Changing a nanobody against a DUF4286 family protein

The target is a DUF4286 family protein from a Chloroflexota bacterium, possibly a single domain of it. Its binding site is mostly helical, with contributions from strands and loops, and mixes hydrophobic and charged side chains.

Target sequence: MAKYVFVVLSNSVSDDVDDEFNEWYSGIHVPDFLQFDSVLSARRFTRAEHQFLPSDDALGRRYLAIYEVETDDPAALFEDVHAARVDGRIRPTETIQRDPPPITMLFELTEGPVS

Starting nanobody: EVQLVESGGGLVQAGGSLGLSCSASGLTFSRYIMGWYRQAPGKQREFVARISIYGTTTYADTVKGRFTISRDNAKNTVYLQMNSLKPEDTAVYYCSSFGLYDPDYWGQGTLVTVSS

Co-folded model of the target and the binder:
């Protein structure tokens, strides 16, 4: 099986719903994603105040989720994820910013870990 | 504002064919799963067909082999070709869209009546 990280960068719609967004993300959304056997773990991050380049916010997203994925068929996994959303097995929120939308990307493991 | 607008409904004889279309606006169409659902009078809305963002199709058992869902991302349109129609296919047909991080969107429906 190949190893990947599935990366999701997102915002809440406003500061007023940020607590609700984070509660949904950690308490509902992440567990819903972990239902898939191919999704092994998840970590969530908030954009740090200090960045390598000053004032760099090219992505425009405050929150990052990283899912560790192992699968022979990532397209089949994503079909299952979409079906789960339709079937209610992945529960949505009104608190996630949709314009601009979340940024998603699948990265395949090239090397690692190194030390 | 997201809008889904169905068209193509009407009266058709049993055994006949009818094509439905659904035009979408206010969303990046190629990023959404599109579906067709139907609701007969006095019944719950039921799944008919779905097409993924990758083009994979899924059908309810009751329509498999008779109905074909397709999409044209350049025209922001999803289609339902209905062949070998039966009176039990009579319903209001709803177009729907689904995204991982979006609410479900629904059209207002188009009536299909299949007469004996």
């Amino acid at each position: 099986m190949a190893k990947y990280v599935f990366v999701v960068l997102s915002n809440s719609v406003s500061d007023d719903v940020d607590d609700e967004f984070n509660e949904w993300y950690s308490g509902i959304h992440v567990p819903d994603f972990l239902q898939f056997d191919s999704v092994l773990s998840a970590r969530r991050f908030t954009r740090a105040e200090h960045q390598f380049l000053p004032s760099d916010d090219a992505l425009g997203r405050r929150y990052l989720a990283i899912y560790e994925v192992e699968t022979d068929d990532p397209a089949a996994l994503f079909e299952d994820v979409h079906a789960a959303r339709v079937d209610g097995r992945i529960r949505p929120t009104e608190t996630i910013q949709r314009d601009p939308p979340p940024i998603t990307m699948l990265f395949e493991l090239t090397e690692g870990p190194v030390s | 504002e997201v809008q889904l607008v169905e068209s193509g409904g009407g009266l058709v004889q049993a055994g006949g064919s009818l094509g439905l279309s659904c035009s979408a606006s206010g969303l990046t169409f190629s990023r959404y799963i599109m579906g067709w659902y139907r609701q007969a009078p006095g019944k719950q809305r039921e799944f008919v067909a779905r097409i993924s963002i990758y083009g994979t199709t899924t059908y309810a058992d009751t329509v498999k082999g008779r109905f074909t869902i397709s999409r044209d991302n350049a025209k922001n349109t999803v289609y339902l070709q209905m062949n070998s129609l039966k009176p039990e296919d009579t319903a209001v047909y709803y177009c729907s869209s689904f995204g991982l991080y979006d609410p479900d969107y629904w059209g207002q429906g188009t009536l299909v009546t299949v007469s004996s």

All structures and binding effects here are computed predictions, with no experimental measurements behind them. Numbering runs sequentially along each chain, not by an antibody scheme, and residues belong to the nanobody unless marked as the target's. Each mutant is built from and compared with the reference, the best design so far.

1. Tyr54 in CDR2 rests against target Phe78 and Glu79. What does Y54D do? Result: Predicted binding is weaker, and the starting design remains the reference. Asp54 gives up the ring's packing and sits close to target Glu79, which also loses its hydrogen bond with Thr56. Repulsion between the two carboxylates is a likely cause.

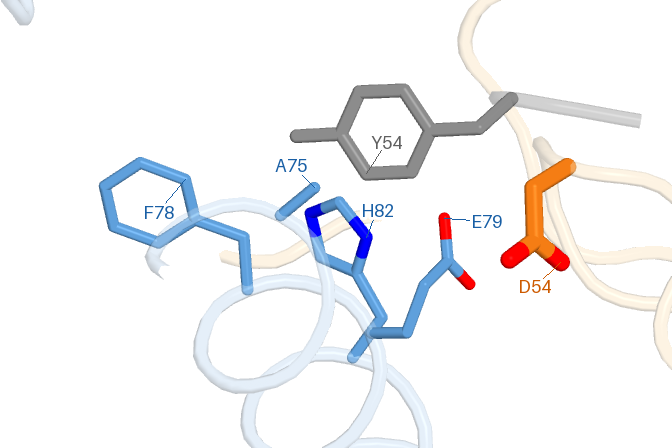
Y54D near target Phe78 and Glu79, with the old side chain in gray, the new one in orange and target residues in blue. Only one of the repeated predictions is pictured each time, with dashes for its possible hydrogen bonds; the discussion ignores those that don't recur across predictions.

2. Ile33 in CDR1 touches target His82 and Val86. How does I33V, one carbon smaller, compare? Result: The mutant ranks better and becomes the reference. Val33 touches the same two residues. It may fit more comfortably, but the contacts alone do not explain the gain.

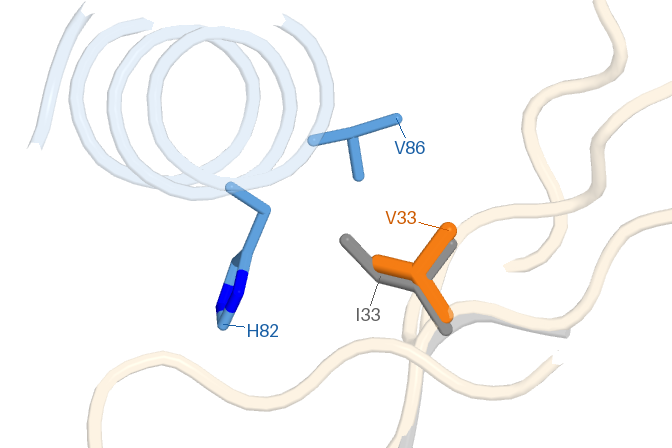
I33V beside target His82 and Val86.

3. Tyr101 in CDR3 nestles among target Val8, Trp24, His29, Ile96 and Pro102, hydrogen bonding to target His29 and, through backbone, to target Arg98. Tyr54 meets target Phe78 and Glu79. What follows from Y54H/Y101L? Result: It comes out far behind in the prediction, with no reliable binding geometry. Leucine lacks tyrosine's ring and hydroxyl, a plausible cause, although His54 may contribute.

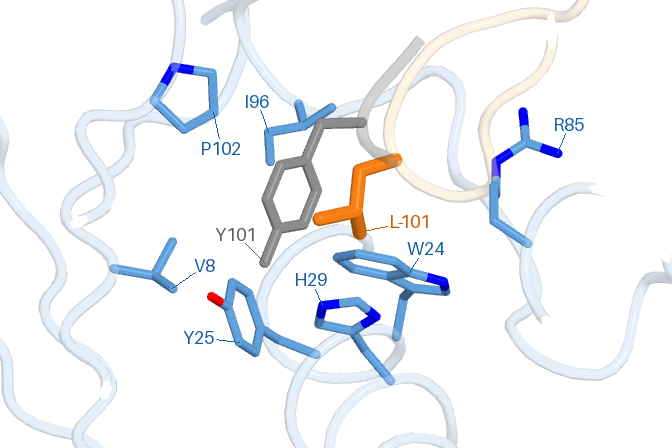
Y101L overlaid on the reference pose, among target Val8, Trp24, His29 and Ile96.

4. Phe98 in CDR3 leans on target Val86, while Tyr101 occupies the largely hydrophobic pocket by target His29. How does F98W/Y101R fare? Result: Predicted binding is far weaker, and the nanobody cannot be placed with confidence. Burying arginine's charge in that pocket is probably costly, but its effect cannot be separated from that of the larger ring at 98.

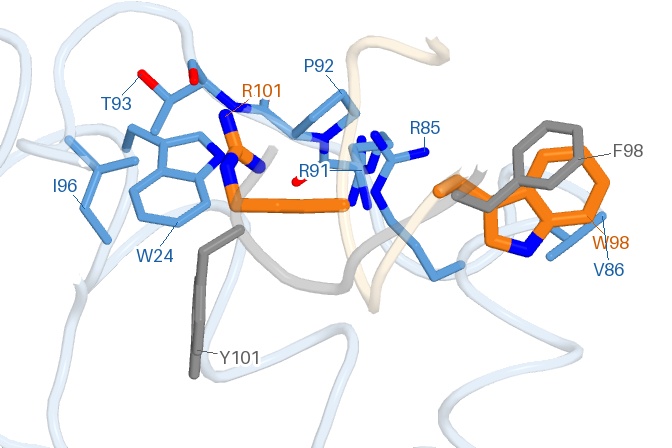
F98W/Y101R overlaid on the reference pose, with target Trp24, Arg85, Val86 and Ile96.

5. In CDR2, Ser52 hydrogen bonds to target Glu79 and Ile53 lies against target His82. What is the effect of S52A/I53R? Result: The pair ranks far worse, leaving the bound arrangement uncertain. Alanine has no hydroxyl to offer, and arginine puts a long charged chain where a compact nonpolar one sat. Either could be responsible.

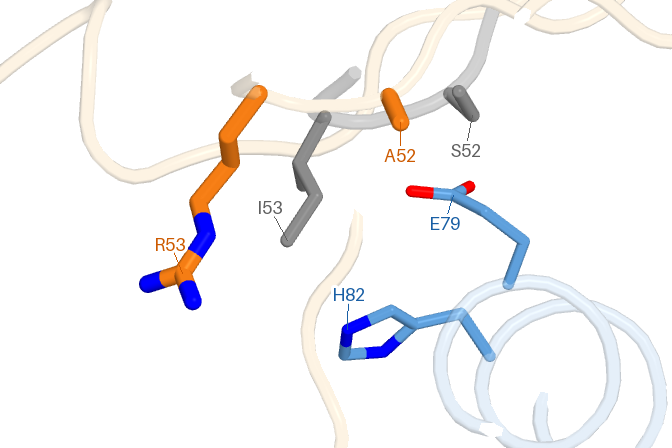
S52A/I53R with target Glu79 and His82.

6. Asp102 in CDR3 lies against target Arg98, forms a salt bridge with it and has a backbone hydrogen bond to target Arg85. Tyr105 only grazes target Arg98. Where does D102K/Y105L land? Result: It falls far behind in the prediction. Lys102 touches only target Pro101 and Leu105 makes no lasting contact, though Tyr54 now reaches target Ala75. Reversing the charge beside an arginine seems the likelier problem.

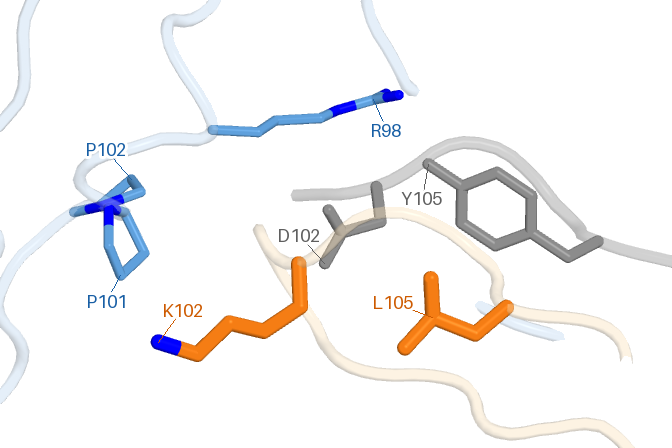
D102K/Y105L with target Arg98, Pro101 and Pro102.

7. Leu100 in CDR3 sits among target Phe33, Val81 and Ile90, with a backbone hydrogen bond to target Arg85. What happens with L100K? Result: Predicted binding is much weaker, and no dependable pose emerges. Lysine would presumably have to shed water to enter this nonpolar patch, whose side chains cannot compensate its charge.

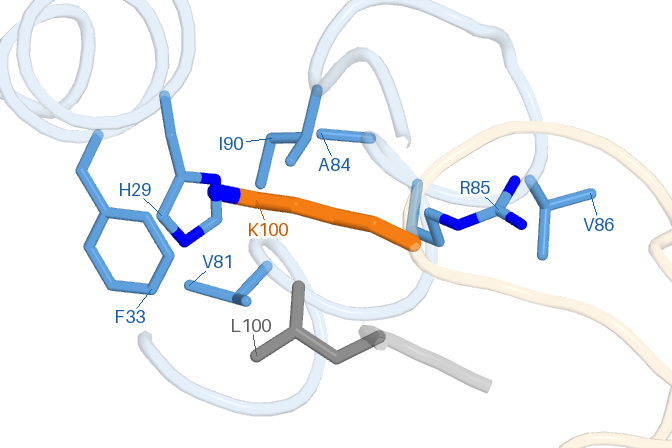
L100K overlaid on the reference pose, among target Phe33, Val81 and Ile90.

8. Tyr101 fills its pocket with a ring and hydrogen bonds to target His29. How does Y101S, with a hydroxyl on a short side chain, compare? Result: This mutant ranks far worse, and its placement is uncertain. The single change shows that Tyr101 matters in its own right. Serine is probably too small to fill the space or reach the same partner.

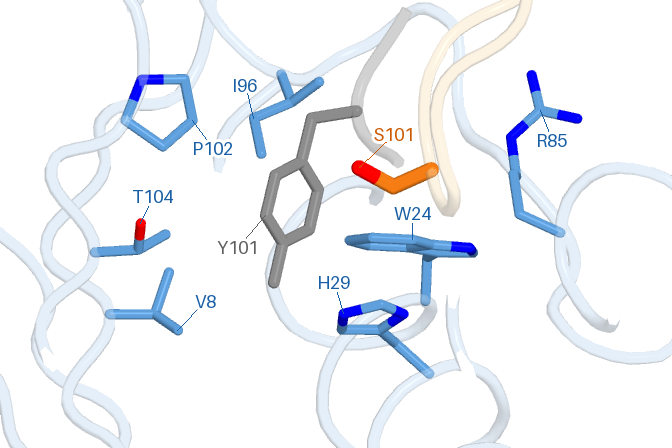
Y101S overlaid on the reference pose, with target Val8, Trp24, His29 and Pro102.

9. Arg31 in CDR1 just brushes target Pro101, whereas Tyr101 is surrounded by target His29 and its neighbors. What does R31K/Y101N bring? Result: Predicted binding is far weaker, without a trustworthy model of the complex. Lysine conserves the charge at a marginal contact, so suspicion falls mainly on the small, polar Asn101.

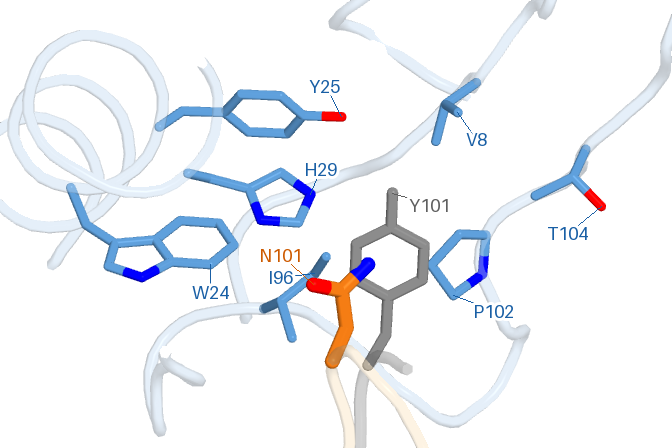
Y101N overlaid on the reference pose, with target Trp24, His29, Ile96 and Pro102.

10. Pro103 in CDR3 touches target Arg98, and Arg31 skims target Pro101. How does R31W/P103W fare? Result: It comes out ahead in the prediction, and both changes join Val33 in the reference. Trp103 lies against target Glu94 and Arg98, Trp31 lightly brushes target His82 and Pro101, and Tyr54 gains contact with target Ala75. The broad indole at 103 may help by covering the carbon stretches of two charged side chains, but neither change is tested alone.

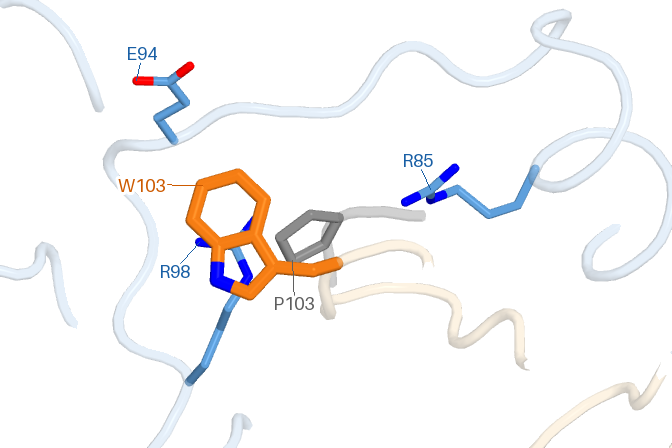
P103W with target Arg85, Glu94 and Arg98.

11. Tyr54 now touches target Ala75, Phe78 and Glu79, and Gly99 in CDR3 has a backbone hydrogen bond to target Arg85. What comes of Y54I/G99W? Result: The mutant ranks about the same, so the reference stays. Trp99 keeps the bond and meets target His82, Pro101 and Pro102, while Trp31 settles onto target Pro101. However, Ile54 retains only target Glu79, and Ile53 leaves target His82. Gains and losses may cancel.

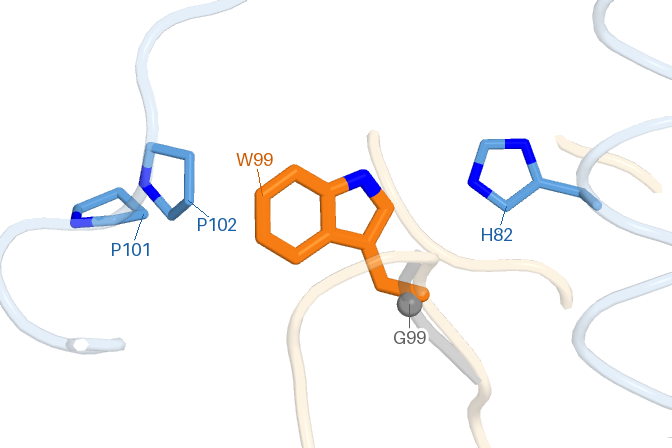
G99W with target His82, Pro101 and Pro102.

12. Gly26 in CDR1 has no persistent contact with the target. What does G26D do? Result: Predicted binding is essentially unchanged, and the change is not kept. Asp26 finds no regular partner either, which probably explains why a new charge is tolerated here.

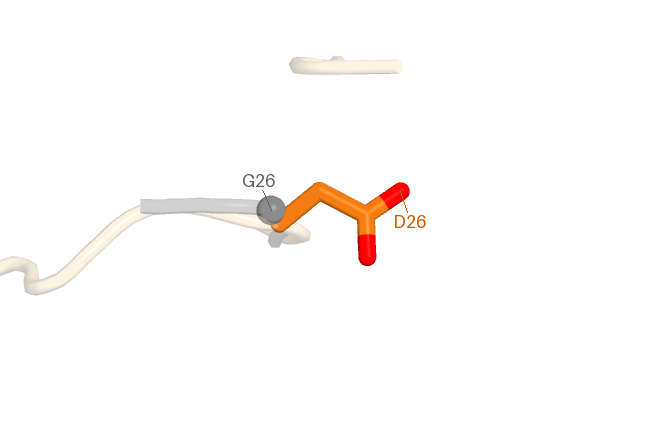
G26D, with no target residue close enough to be drawn.

13. Val33 rests on target His82 and Val86. How does V33D compare? Result: It ranks worse. Asp33 still touches target His82 but loses target Val86. Aspartate is close to valine in size, so the likely difficulty is a charged group facing a nonpolar surface that both valine and isoleucine can cover.

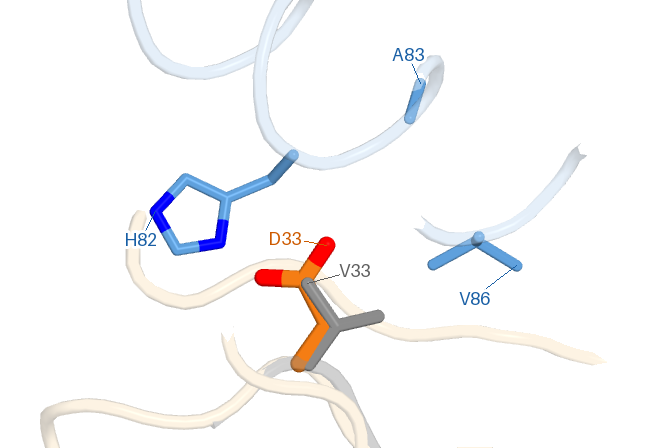
V33D with target His82, Ala83 and Val86.

14. Asp102 holds a salt bridge with target Arg98 and a backbone hydrogen bond to target Arg85. What is the effect of D102W? Result: The prediction puts it far behind. Trp102 loses both interactions and rests on target Pro101. Trp103 parts from target Glu94, while Tyr101 picks up target Thr104. Added bulk apparently cannot replace the aspartate's polar interactions, and may disturb the loop.

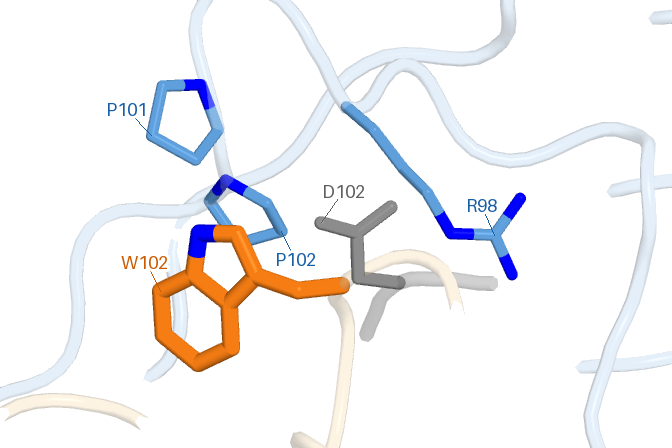
D102W with target Arg98, Pro101 and Pro102.

15. Ile53 contacts target His82, and Thr56, also in CDR2, hydrogen bonds to target Glu79. Where does I53H/T56N land? Result: Predicted binding is far weaker. His53 has no stable contact, although Asn56 both touches and hydrogen bonds to target Glu79. Arg50 gains a salt bridge with target Asp87, and Tyr101 reaches target Thr104. Lost packing at 53 may outweigh these additions, but Asn56 cannot be cleared.

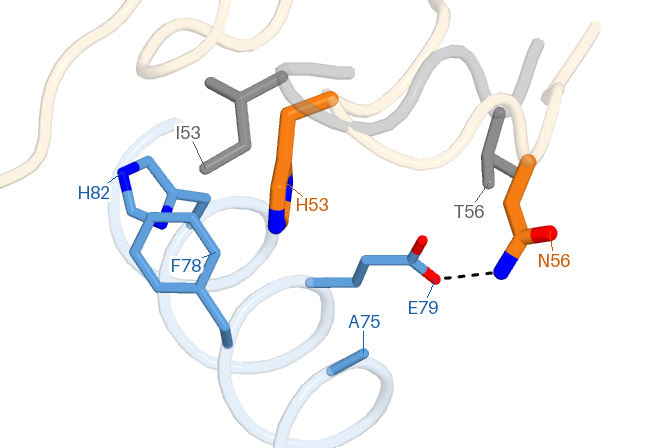
I53H/T56N with target Ala75, Phe78, Glu79 and His82.

16. Starting again from Ile53 against target His82 and Thr56 bonded to target Glu79, what does I53P/T56Y do? Result: The mutant ranks better and becomes the reference. Pro53 stays against target His82, and Tyr56 lies along target Glu79 without the hydrogen bond. Tyr54 loses contact with target Ala75 and Glu79. Proline may stiffen the loop while tyrosine supplies a broad surface, though their separate contributions are unknown.

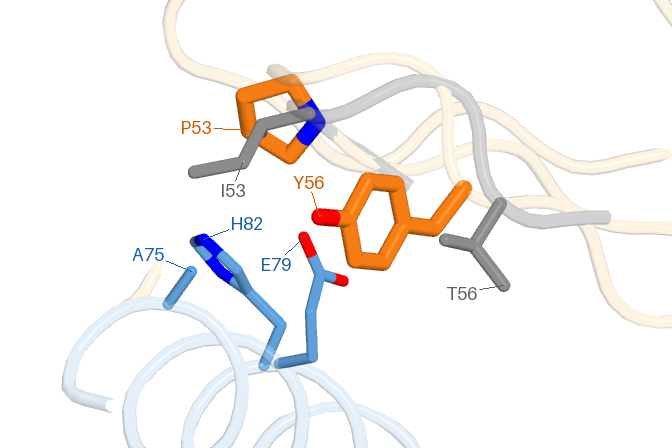
I53P/T56Y with target Ala75, Glu79 and His82.

17. Gly99 has its backbone bond to target Arg85. Tyr101 contacts target Val8, Ile96 and Pro102, and both touches and hydrogen bonds to target His29. How does G99M/Y101I fare? Result: It comes out far behind in the prediction, with no convincing placement. Since position 99 accommodated tryptophan in mutant 11, Ile101 is the likelier cause, suggesting that hydrophobicity alone does not satisfy this pocket.

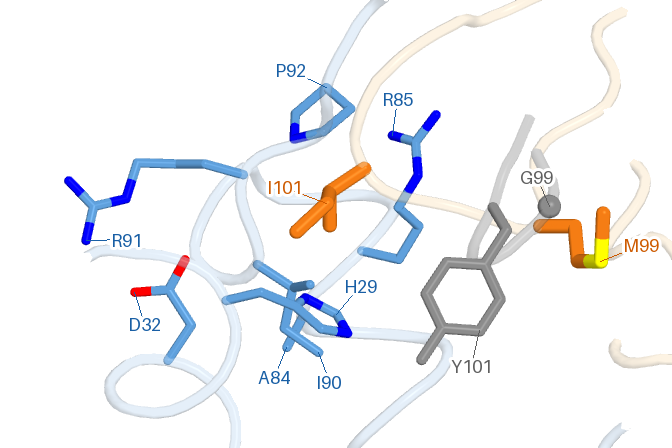
G99M/Y101I overlaid on the reference pose, with target His29, Arg85 and Ile90.

18. Tyr56 lies along target Glu79, and Asp102 engages target Arg85 and Arg98. What follows from Y56N/D102I? Result: The pair ranks far worse. Asn56 still touches target Glu79, and Ile102 keeps the backbone bond to target Arg85 but cannot form the salt bridge. Arg50 leaves target Val86, while Tyr101 gains target Thr104. The missing negative charge would account for all three replacements at 102, although Asn56 may share the blame here.

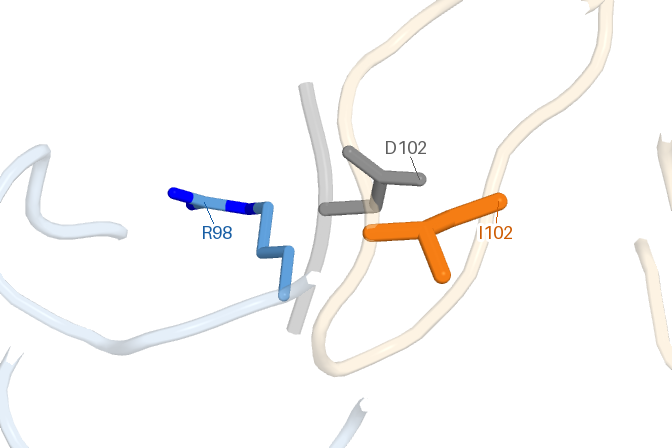
D102I beside target Arg98.

The best design overall is mutant 16, which carries R31W/I33V/I53P/T56Y/P103W. It ranks far better than the starting nanobody, and its interface is predicted with confidence.

Final nanobody: EVQLVESGGGLVQAGGSLGLSCSASGLTFSWYVMGWYRQAPGKQREFVARISPYGYTTYADTVKGRFTISRDNAKNTVYLQMNSLKPEDTAVYYCSSFGLYDWDYWGQGTLVTVSS

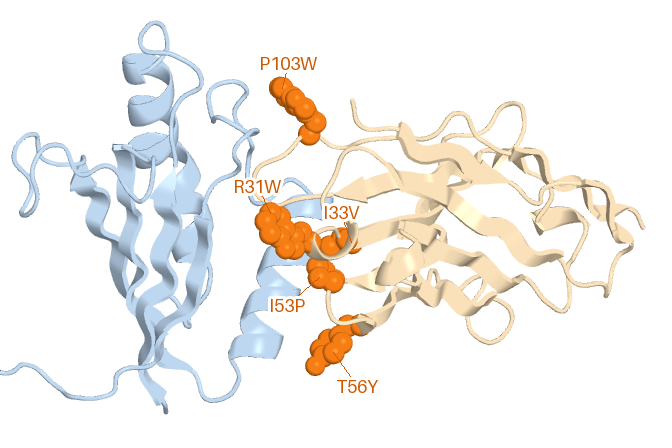
The final complex, with the target in pale blue, the nanobody in pale orange and side chains that differ from the start as orange spheres.

Against this target, the predictions favor an interface anchored by CDR3. Position 100 suits a nonpolar leucine against target Phe33, Val81 and Ile90. Position 101 suits tyrosine, which packs among target Val8, Ile96 and Pro102 and hydrogen bonds to target His29. Asp102 pairs with target Arg98, and Asp104, never varied, pairs with target Arg85, which also takes backbone hydrogen bonds from positions 99 and 102.

Around that core, the predictions favor a small hydrophobic valine at 33, facing target His82 and Val86. They also favor two pairs whose members were not separated: Trp31 with Trp103, the latter covering target Glu94 and Arg98, and Pro53 with Tyr56, against target His82 and Glu79. Ser52 retains its hydrogen bond to target Glu79, and Arg50 and Phe98 rest on target Val86. The changes to avoid, by these predictions, are an aspartate at 33 or 54, a positive charge at 100, any of the tested replacements for Tyr101, and loss of the negative charge at 102.